The surface of YjbR covered by this antibody Fv was made up of several strands, their adjoining loops and nearby stretches of helix. On this face of the Actinomycetes protein, arginine and lysine side chains lay among aromatic rings. The structures and outcomes described here were all predicted by computation, and none was tested experimentally.

Target sequence: MSTEDDVRRIALGLPEVTERTSYGTPAFYVAGKIFARFREEPGVLVCWCRDLGDREALLAASPQKFFTTDHYRGHASVLVRLSQVDTNELSELLEDAWAARAPRRLTSE

Starting Fv: VH: QVQLVQSGAEVKKPGASVKVSCKAFGYTFTEYEIHWVRQAPGQGLEWVGWIVPQIDETNYAQKFQGRVTMTRDTSISTAYMELSRLRSDDTAVYYCARLEDFLDYFDIWGQGTMVTVSS VL: DIQMTQSPSSVSASVGDRVTIACRASESVRFDLNWYQQRPGKAPQLLIYAASFLASGVPSRFSGSGSGTDFTLTINSLQPEDFATYYCQQTWGEPYTFGGGTKLEIK

In silico complex, binder last:
């Protein structure tokens, strides 16, 4: 089970991440590009996915953890129920979201 | 009804400066980036830069570094773009646009401000 | 900077025709590709985001496809109001560059 404090701790620990408000709720940016945002509904976080395939896999495998809405239909993103994911899962989700948006200089190997 | 309303057309001489305003209506101004895009007559769209009104952070295309300044006044929900040392090839329509930053597109555009630079 | 190349630069077509416009990026932009419509004397308006998703209120005769470096916009059954210039835009990397535009003229 994860909390909003867990999200902040994990996200702000990633390279070049800042927090600021988007649409009235806190959001996380890597080098100026948003990759995750809290929703107005408590305990819900929207995250970018690496691609549409990862989005579809998450939605299909774990509908109690992951969902979407009409606003995000077809976009490479998922909404996450924080109470349904542990902090290891949350860390992987946030790292993937960060990698999806980070400039090449931060993700090149 | 969400909209961006820009200041009126300007005619300037080479070497002068111009300051274009962009006032936001119908949404919380500080929660969105404002980008500036220009379009020379008969030409395509050219990105100038952005401002984050919440924290007064800016980023400019390298072509405009040293000549452009983007500012805002959050008390009146207005962004500004000032371009200095104007040249005739700065003649263009200047647009402000709101970024939908999670989905990464410009969802609302101002009507445009024509800036004409002629001797 | 990521260069965006559109083709053709202009096209003339009749009402009811099918029109396809191409956009190519100088390096992969993944799916971070938008299409805008600009009618004469007006600001651009979003048509397509993330390569293939219709913006709200956009007629279903518009469609987008592609990923990586090669993208297309298709207009099925062209209507008189589709007379406009169309621009692709990448948002993978700053500066957010636009294609050179494709002017669609109705015969």
């Amino acid at each position: 089970m994860s909390t909003e404090d867990d999200v902040r701790r994990i996200a702000l620990g990633l390279p070049e991440v800042t927090e600021r408000t988007s649409y009235g709720t806190p959001a996380f940016y890597v080098a100026g590009k948003i990759f995750a945002r809290f929703r107005e509904e408590p305990g819900v976080l929207v995250c970018w996915c690496r691609d549409l395939g990862d989005r579809e896999a998450l939605l299909a495998a774990s509908p109690q953890k992951f969902f979407t809405t009409d606003h995000y239909r077809g976009h490479a993103s998922v909404l996450v129920r924080l109470s349904q994911v542990d902090t290891n899962e949350l860390s992987e989700l946030l790292e993937d979201a960060w990698a999806a948006r980070a400039p090449r200089r931060l993700t090149s190997e | 009804q969400v909209q961006l309303v820009q200041s009126g057309a300007e005619v300037k001489k080479p070497g002068a400066s111009v300051k274009v305003s962009c006032k936001a209506f119908g949404y919380t101004f500080t929660e969105y980036e404002i980008h500036w895009v220009r379009q020379a007559p008969g030409q395509g769209l050219e990105w100038v830069g952005w401002i984050v009104p919440q924290i007064d952070e800016t980023n400019y295309a390298q072509k405009f570094q040293g000549r452009v300044t983007m500012t805002r006044d959050t008390s009146i929900s207005t962004a500004y773009m000032e371009l200095s040392r104007l040249r005739s090839d700065d003649t263009a329509v200047y647009y402000c646009a709101r970024l939908e930053d999670f989905l990464d597109y410009f969802d609302i555009w101002g009507q445009g401000t024509m800036v004409t630079v002629s001797s | 900077d990521i260069q965006m190349t559109q083709s053709p630069s202009s096209v003339s077509a009749s009402v009811g025709d099918r029109v396809t416009i191409a956009c190519r990026a100088s390096e992969s932009v993944r799916f971070d590709l938008n299409w805008y419509q600009q009618r004469p004397g007006k600001a651009p308006q979003l048509l397509i985001y993330a390569a293939s998703f219709l913006a709200s209120g956009v007629p279903s005769r518009f469609s987008g496809s592609g990923s990586g470096t090669d993208f297309t916009l298709t207009i099925n059954s062209l209507q008189p109001e589709d007379f406009a210039t169309y621009y692709c835009q990448q948002t993978w990397g700053e500066p957010y560059t636009f294609g050179g535009g494709t002017k669609l003229e109705i015969k």

Numbering runs sequentially along each chain and follows no antibody scheme. Binder residues are labelled heavy or light, and all others belong to the target. Each step was compared with the parent sequence, meaning the best design up to that point.

## Step 1: heavy Y32H

Heavy Y32 in CDR-H1 rested against target Y23. Replacing it with histidine was predicted to strengthen binding, and the substitution was kept. The smaller ring still lay against Y23, while heavy D104 lost its salt bridge to target K33. Histidine appeared sufficient for the ring contact, but the contacts did not explain the gain.

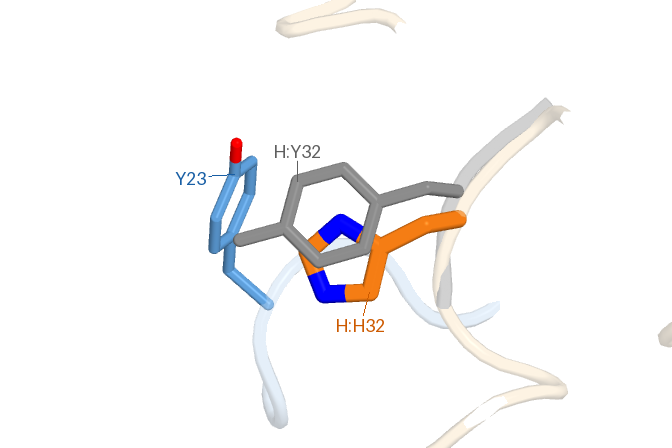
Heavy Y32H beside target Y23, with the old side chain in gray, the new one in orange and the target in blue. The close-ups each come from a single predicted structure, whose polar contacts are dashed; the description keeps to bonds found in a majority of the models.

## Step 2: heavy E33D and heavy L99V

Heavy E33 in CDR-H1 formed a salt bridge with target R20, and heavy L99 in CDR-H3 only grazed Y23. With both side chains shortened, the design ranked far worse and was discarded. Heavy D33 preserved the salt bridge, and heavy V99 made a backbone hydrogen bond to Y23, but heavy D101 came away from target I34. These shifts did not clearly account for so large a loss, and neither substitution could be singled out.

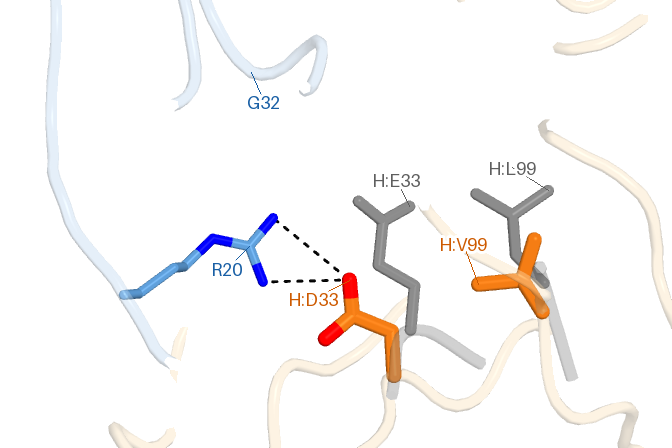
Heavy E33D and heavy L99V, with target R20 and G32.

## Step 3: heavy F102G and light W92F

Heavy F102 in CDR-H3 sat among many target residues, including I34, V46, W48, Y72 and H75, and its backbone bonded to W48. Light W92 in CDR-L3 made a backbone hydrogen bond to K33. Predicted affinity increased, and both substitutions entered the parent sequence.

Both backbone bonds survived, although the packing of the heavy F102 ring was gone. Heavy E31 gained contacts with target Y23, and heavy W50 with G32. Glycine may have let the loop settle more comfortably, though the paired change left the credit unassigned.

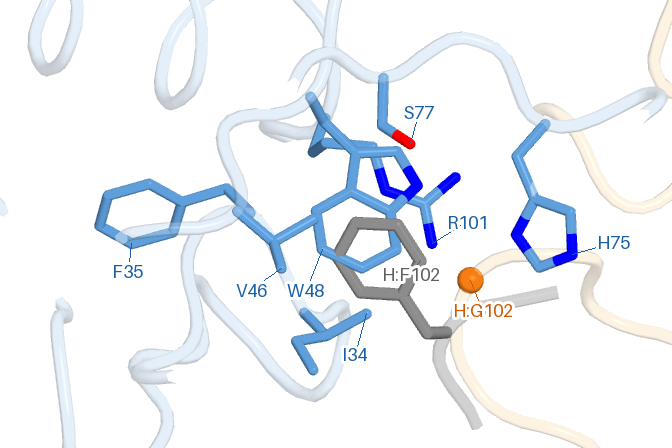
Heavy F102G among target residues including I34, V46, W48 and H75.

## Step 4: heavy D104S and light R30G

Heavy D104 in CDR-H3 was paired with target R101. Light R30 in CDR-L1 bonded to the backbone of A100 and lay against R50, despite their like charges. The two substitutions were computed to be strongly unfavorable and were dropped. No reliable placement of the Fv emerged, so new contacts could not be read. Losing a salt bridge and a hydrogen bond may have outweighed any relief from repulsion.

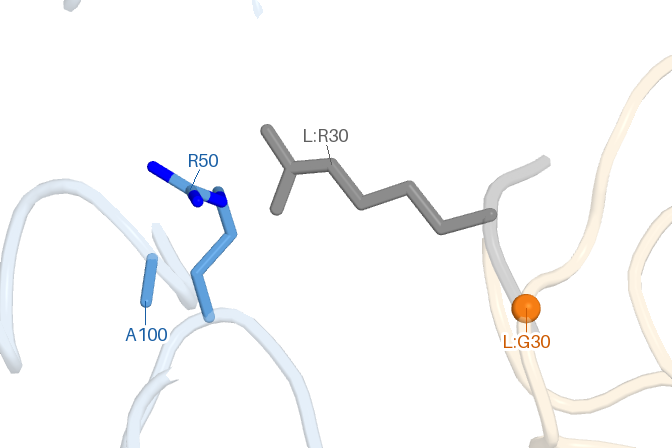
Light R30G near target R50 and A100.

## Step 5: heavy V52D and light D32E

Heavy V52 in CDR-H2 touched target R20, whereas light D32 in CDR-L1 had no consistent partner. The new design ranked better and became the parent sequence.

Heavy D52 kept the contact with R20 and added a salt bridge. Heavy D101 also paired with that arginine, while heavy E33 ceased to. Light E32, one methylene longer than aspartate, reached both K33 and R101. Closer matching of acids to these basic residues probably helped, although the share of each substitution was unknown.

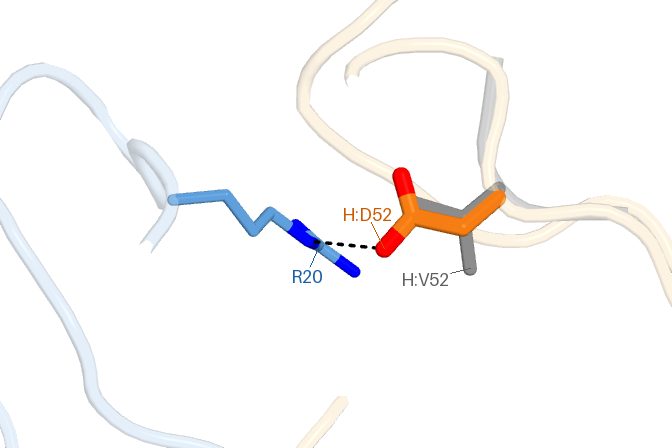
Heavy V52D next to target R20.

## Step 6: heavy G102F and light Y96S

Heavy G102 by now only brushed target I34, W48 and R101, and light Y96 in CDR-L3 leaned on K33. Together the substitutions were predicted to weaken binding greatly, so the parent sequence stood. The restored phenylalanine contacted I34, V46, W48, Y72 and their neighbors, but light S96 had no stable contact. Uncovering K33, constraining CDR-H3, or both could have cost more than the added packing returned.

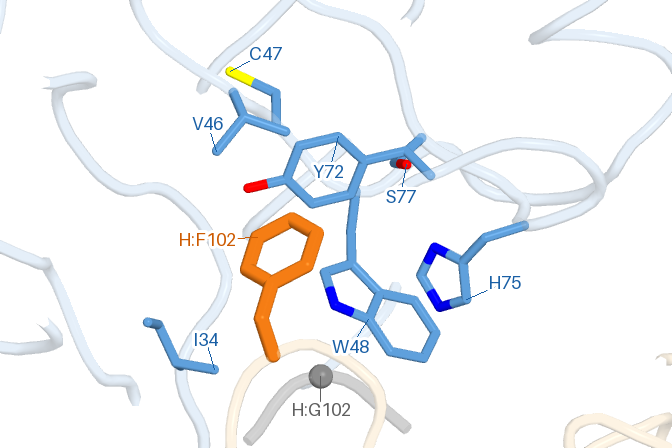
Heavy G102F with surrounding target residues, including I34, V46, W48 and Y72.

## Step 7: light F53K

The ring of light F53 in CDR-L2 covered target L52, R73 and G74. With lysine there, predicted affinity decreased sharply, and phenylalanine was retained. The lysine made only a glancing contact with G74. The likely cost was the loss of a broad nonpolar surface, perhaps compounded by placing positive charge near R73.

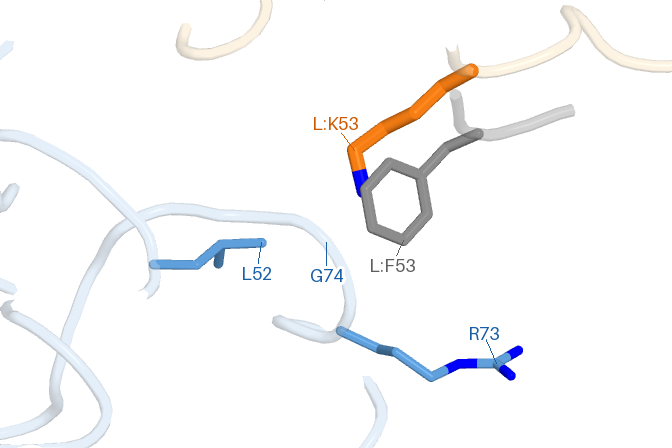
Light F53K opposite target L52, R73 and G74.

## Step 8: heavy E33Q

Having lost its salt bridge in step 5, heavy E33 was in only faint contact with target R20 and G32. Its neutral counterpart, glutamine, was computed to be favorable and was carried forward. Heavy Q33 formed a hydrogen bond to the backbone of G32, and heavy I55 regained contact with R20. With two other acids already serving R20, an amide able to donate a hydrogen bond was probably more useful than a third carboxylate.

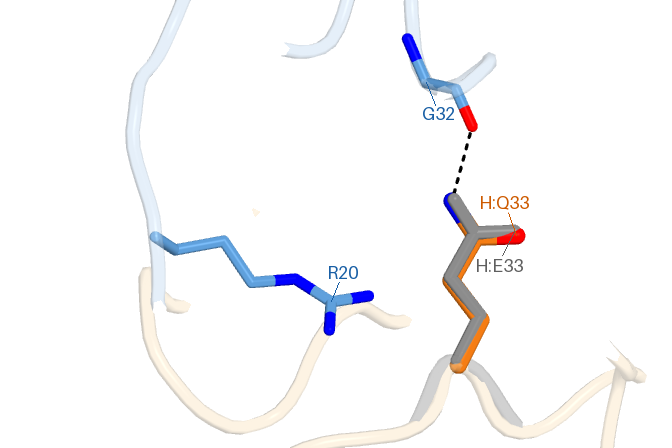
Heavy E33Q alongside target R20 and G32.

## Step 9: heavy E100D and heavy G102F

In CDR-H3, heavy E100 lay against target Y23 and hydrogen bonded to it, while heavy G102 skimmed I34, W48 and R101. This pair ranked far worse and was not adopted. Heavy D100 hardly reached Y23, and heavy F102 now met R37 and H75, with a backbone bond to the latter. The altered ring contacts suggested that the loop had shifted as its hold on Y23 loosened.

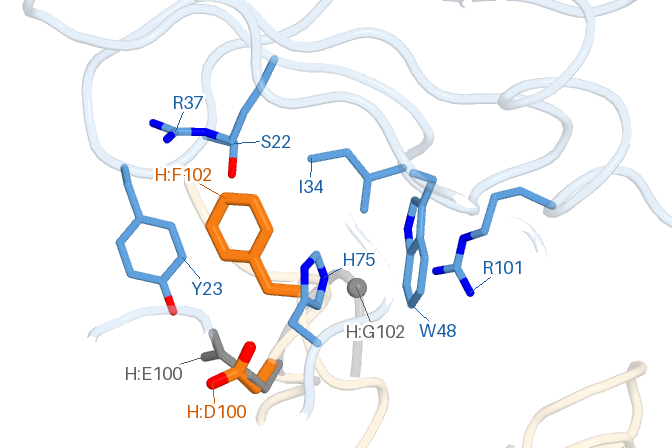
Heavy E100D and heavy G102F, with target residues including Y23, R37, W48 and H75.

## Step 10: light T91V

Light T91 in CDR-L3 hydrogen bonded to target K33 through its own backbone. Valine left predicted affinity essentially unchanged, and the parent sequence kept threonine. The bond persisted, presumably because exchanging a hydroxyl for a methyl group did little to the main chain.

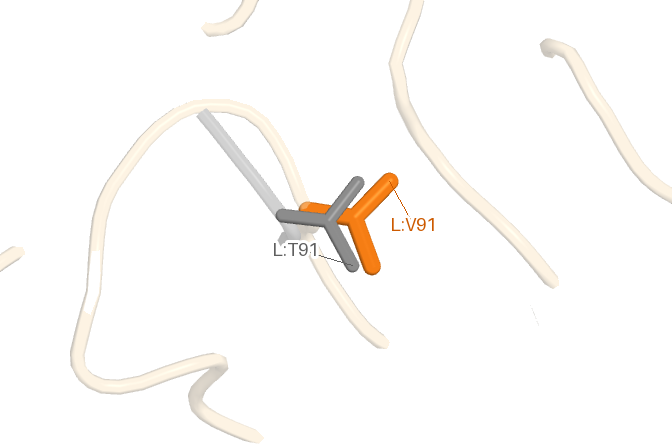
Light T91V, with no target residue near enough to be shown.

## Step 11: heavy G102I and light Y49E

Heavy G102 had marginal contacts with target I34, W48 and R101, as the framework residue light Y49 did with R73. The combination was predicted to weaken binding and was set aside. Heavy I102 pressed against Y23, W48 and H75, but light E49 found no lasting partner. Contacts elsewhere with target S22, I34 and D51 disappeared. The branched side chain may have displaced neighboring loops, though its effect could not be separated from that of the glutamate.

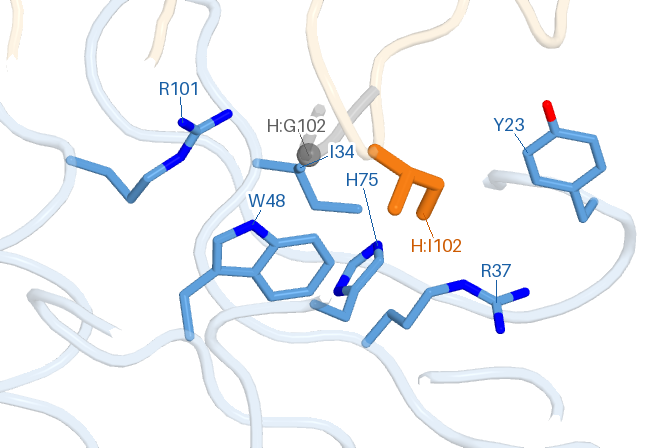
Heavy G102I amid target residues including Y23, I34, W48 and H75.

## Step 12: heavy G102F and light T91V

Heavy G102 lay at the edge of contact with target I34, W48 and R101, and light T91 held its backbone bond to K33. Predicted affinity decreased, and neither substitution was kept. Light V91 maintained the bond, while heavy F102 settled against W48, Y72 and H75. Other binder residues lost packing with target R20, T21 and D51. Because the valine alone had been neutral, phenylalanine was the likelier cause.

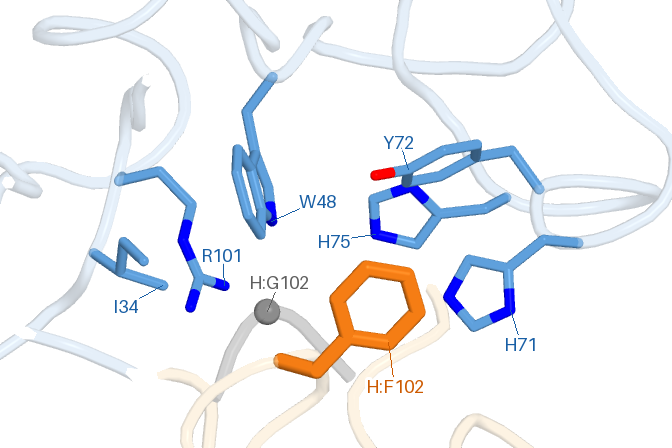
Heavy G102F near target residues including W48, H71, Y72 and H75.

## Step 13: heavy G102F

Here heavy G102, with its slight contacts to target I34, W48 and R101, was the only residue changed. Phenylalanine was computed to be unfavorable, so glycine stayed. Heavy F102 touched W48, Y72 and H75 and made a backbone bond to W48. However, heavy D101 lost its salt bridge to R20, and light F31 left D51. In this background, accommodating the ring seemed to disturb more valuable interactions elsewhere.

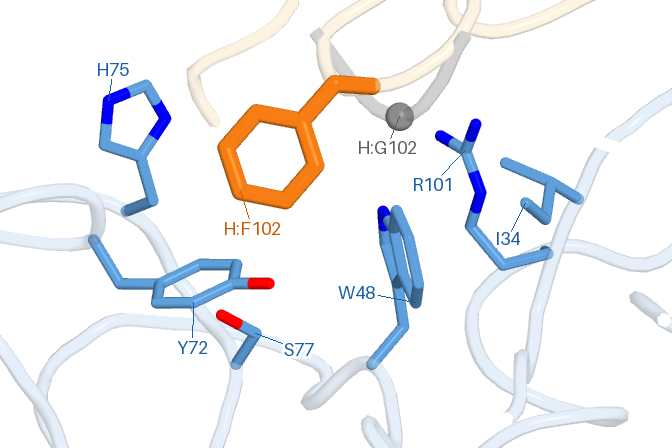
Heavy G102F beside target residues including W48, Y72, H75 and S77.

## Step 14: light V29I

Light V29 in CDR-L1 had no persistent contact with the target. The isoleucine variant ranked about the same and was not taken forward. It also stayed clear of the target, which probably explained why the extra carbon mattered so little.

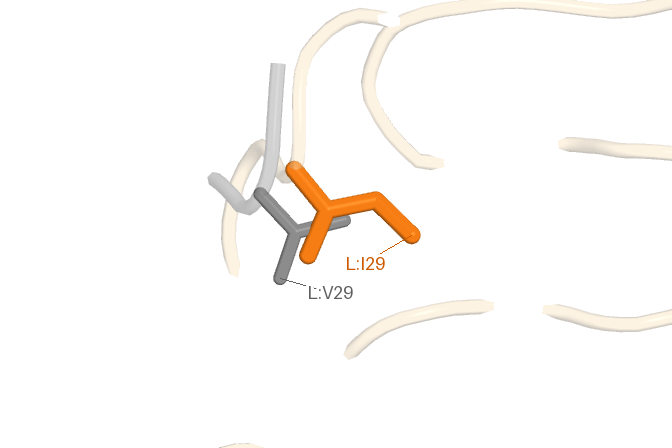
Light V29I, too far from the target for any target residue to appear.

## Step 15: heavy E100D

Heavy E100, which both packed against target Y23 and hydrogen bonded to it, was shortened on its own. The substitution was predicted to weaken binding and was rejected. Aspartate scarcely touched Y23, and packing elsewhere with target R20 and S22 was lost, although new backbone bonds formed to R20, W48 and R101. The length of glutamate was apparently needed to engage the tyrosine.

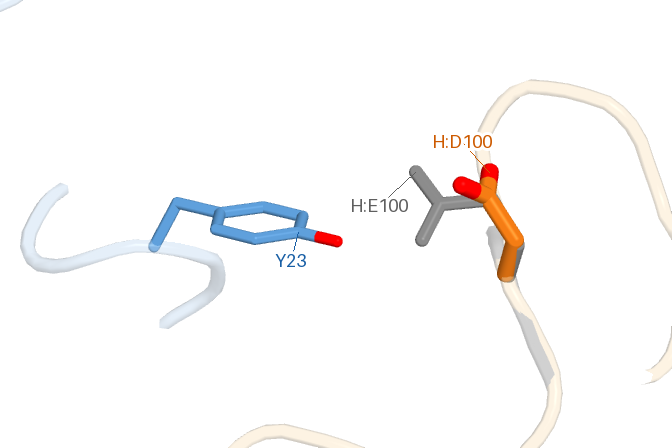
Heavy E100D next to target Y23.

## The resulting design

The best design came from step 8 and ranked far better than the start, with a confidently predicted interface. It carried heavy Y32H, E33Q, V52D and F102G, together with light D32E and W92F.

Final Fv: VH: QVQLVQSGAEVKKPGASVKVSCKAFGYTFTEHQIHWVRQAPGQGLEWVGWIDPQIDETNYAQKFQGRVTMTRDTSISTAYMELSRLRSDDTAVYYCARLEDGLDYFDIWGQGTMVTVSS VL: DIQMTQSPSSVSASVGDRVTIACRASESVRFELNWYQQRPGKAPQLLIYAASFLASGVPSRFSGSGSGTDFTLTINSLQPEDFATYYCQQTFGEPYTFGGGTKLEIK

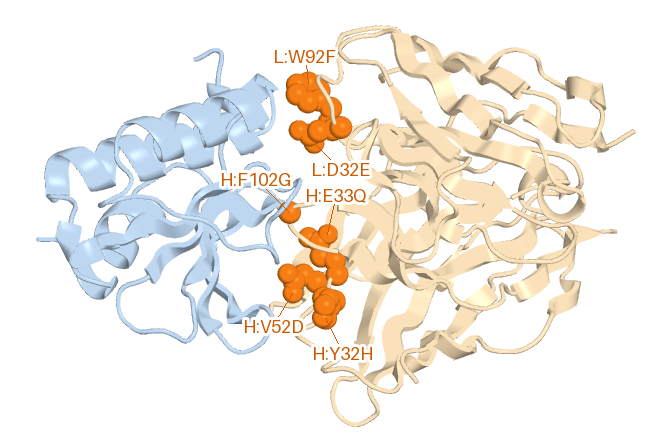
The final complex, with the target in pale blue, the binder in pale orange and side chains that differ from the start as orange spheres.

The predictions favored acids placed within reach of the target's basic residues: heavy D52 and D101 at R20, and heavy D104 and light E32 at K33 and R101. Light E27 also paired with R104, though it was never varied. Negative charge did not help everywhere, since neutral glutamine was preferred at heavy position 33 once R20 had other partners. Target Y23 was best served by histidine at heavy position 32 and a full-length glutamate at heavy position 100, and the patch around L52 and G74 by phenylalanine at light position 53.

The predictions argued against lysine at light position 53 and a shorter acid at heavy position 100. Paired substitutions also suggested caution in trimming heavy L99, heavy D104, light R30 or light Y96. At heavy position 102 they favored glycine over a bulky side chain, whose added local packing repeatedly came with lost contacts elsewhere on the interface.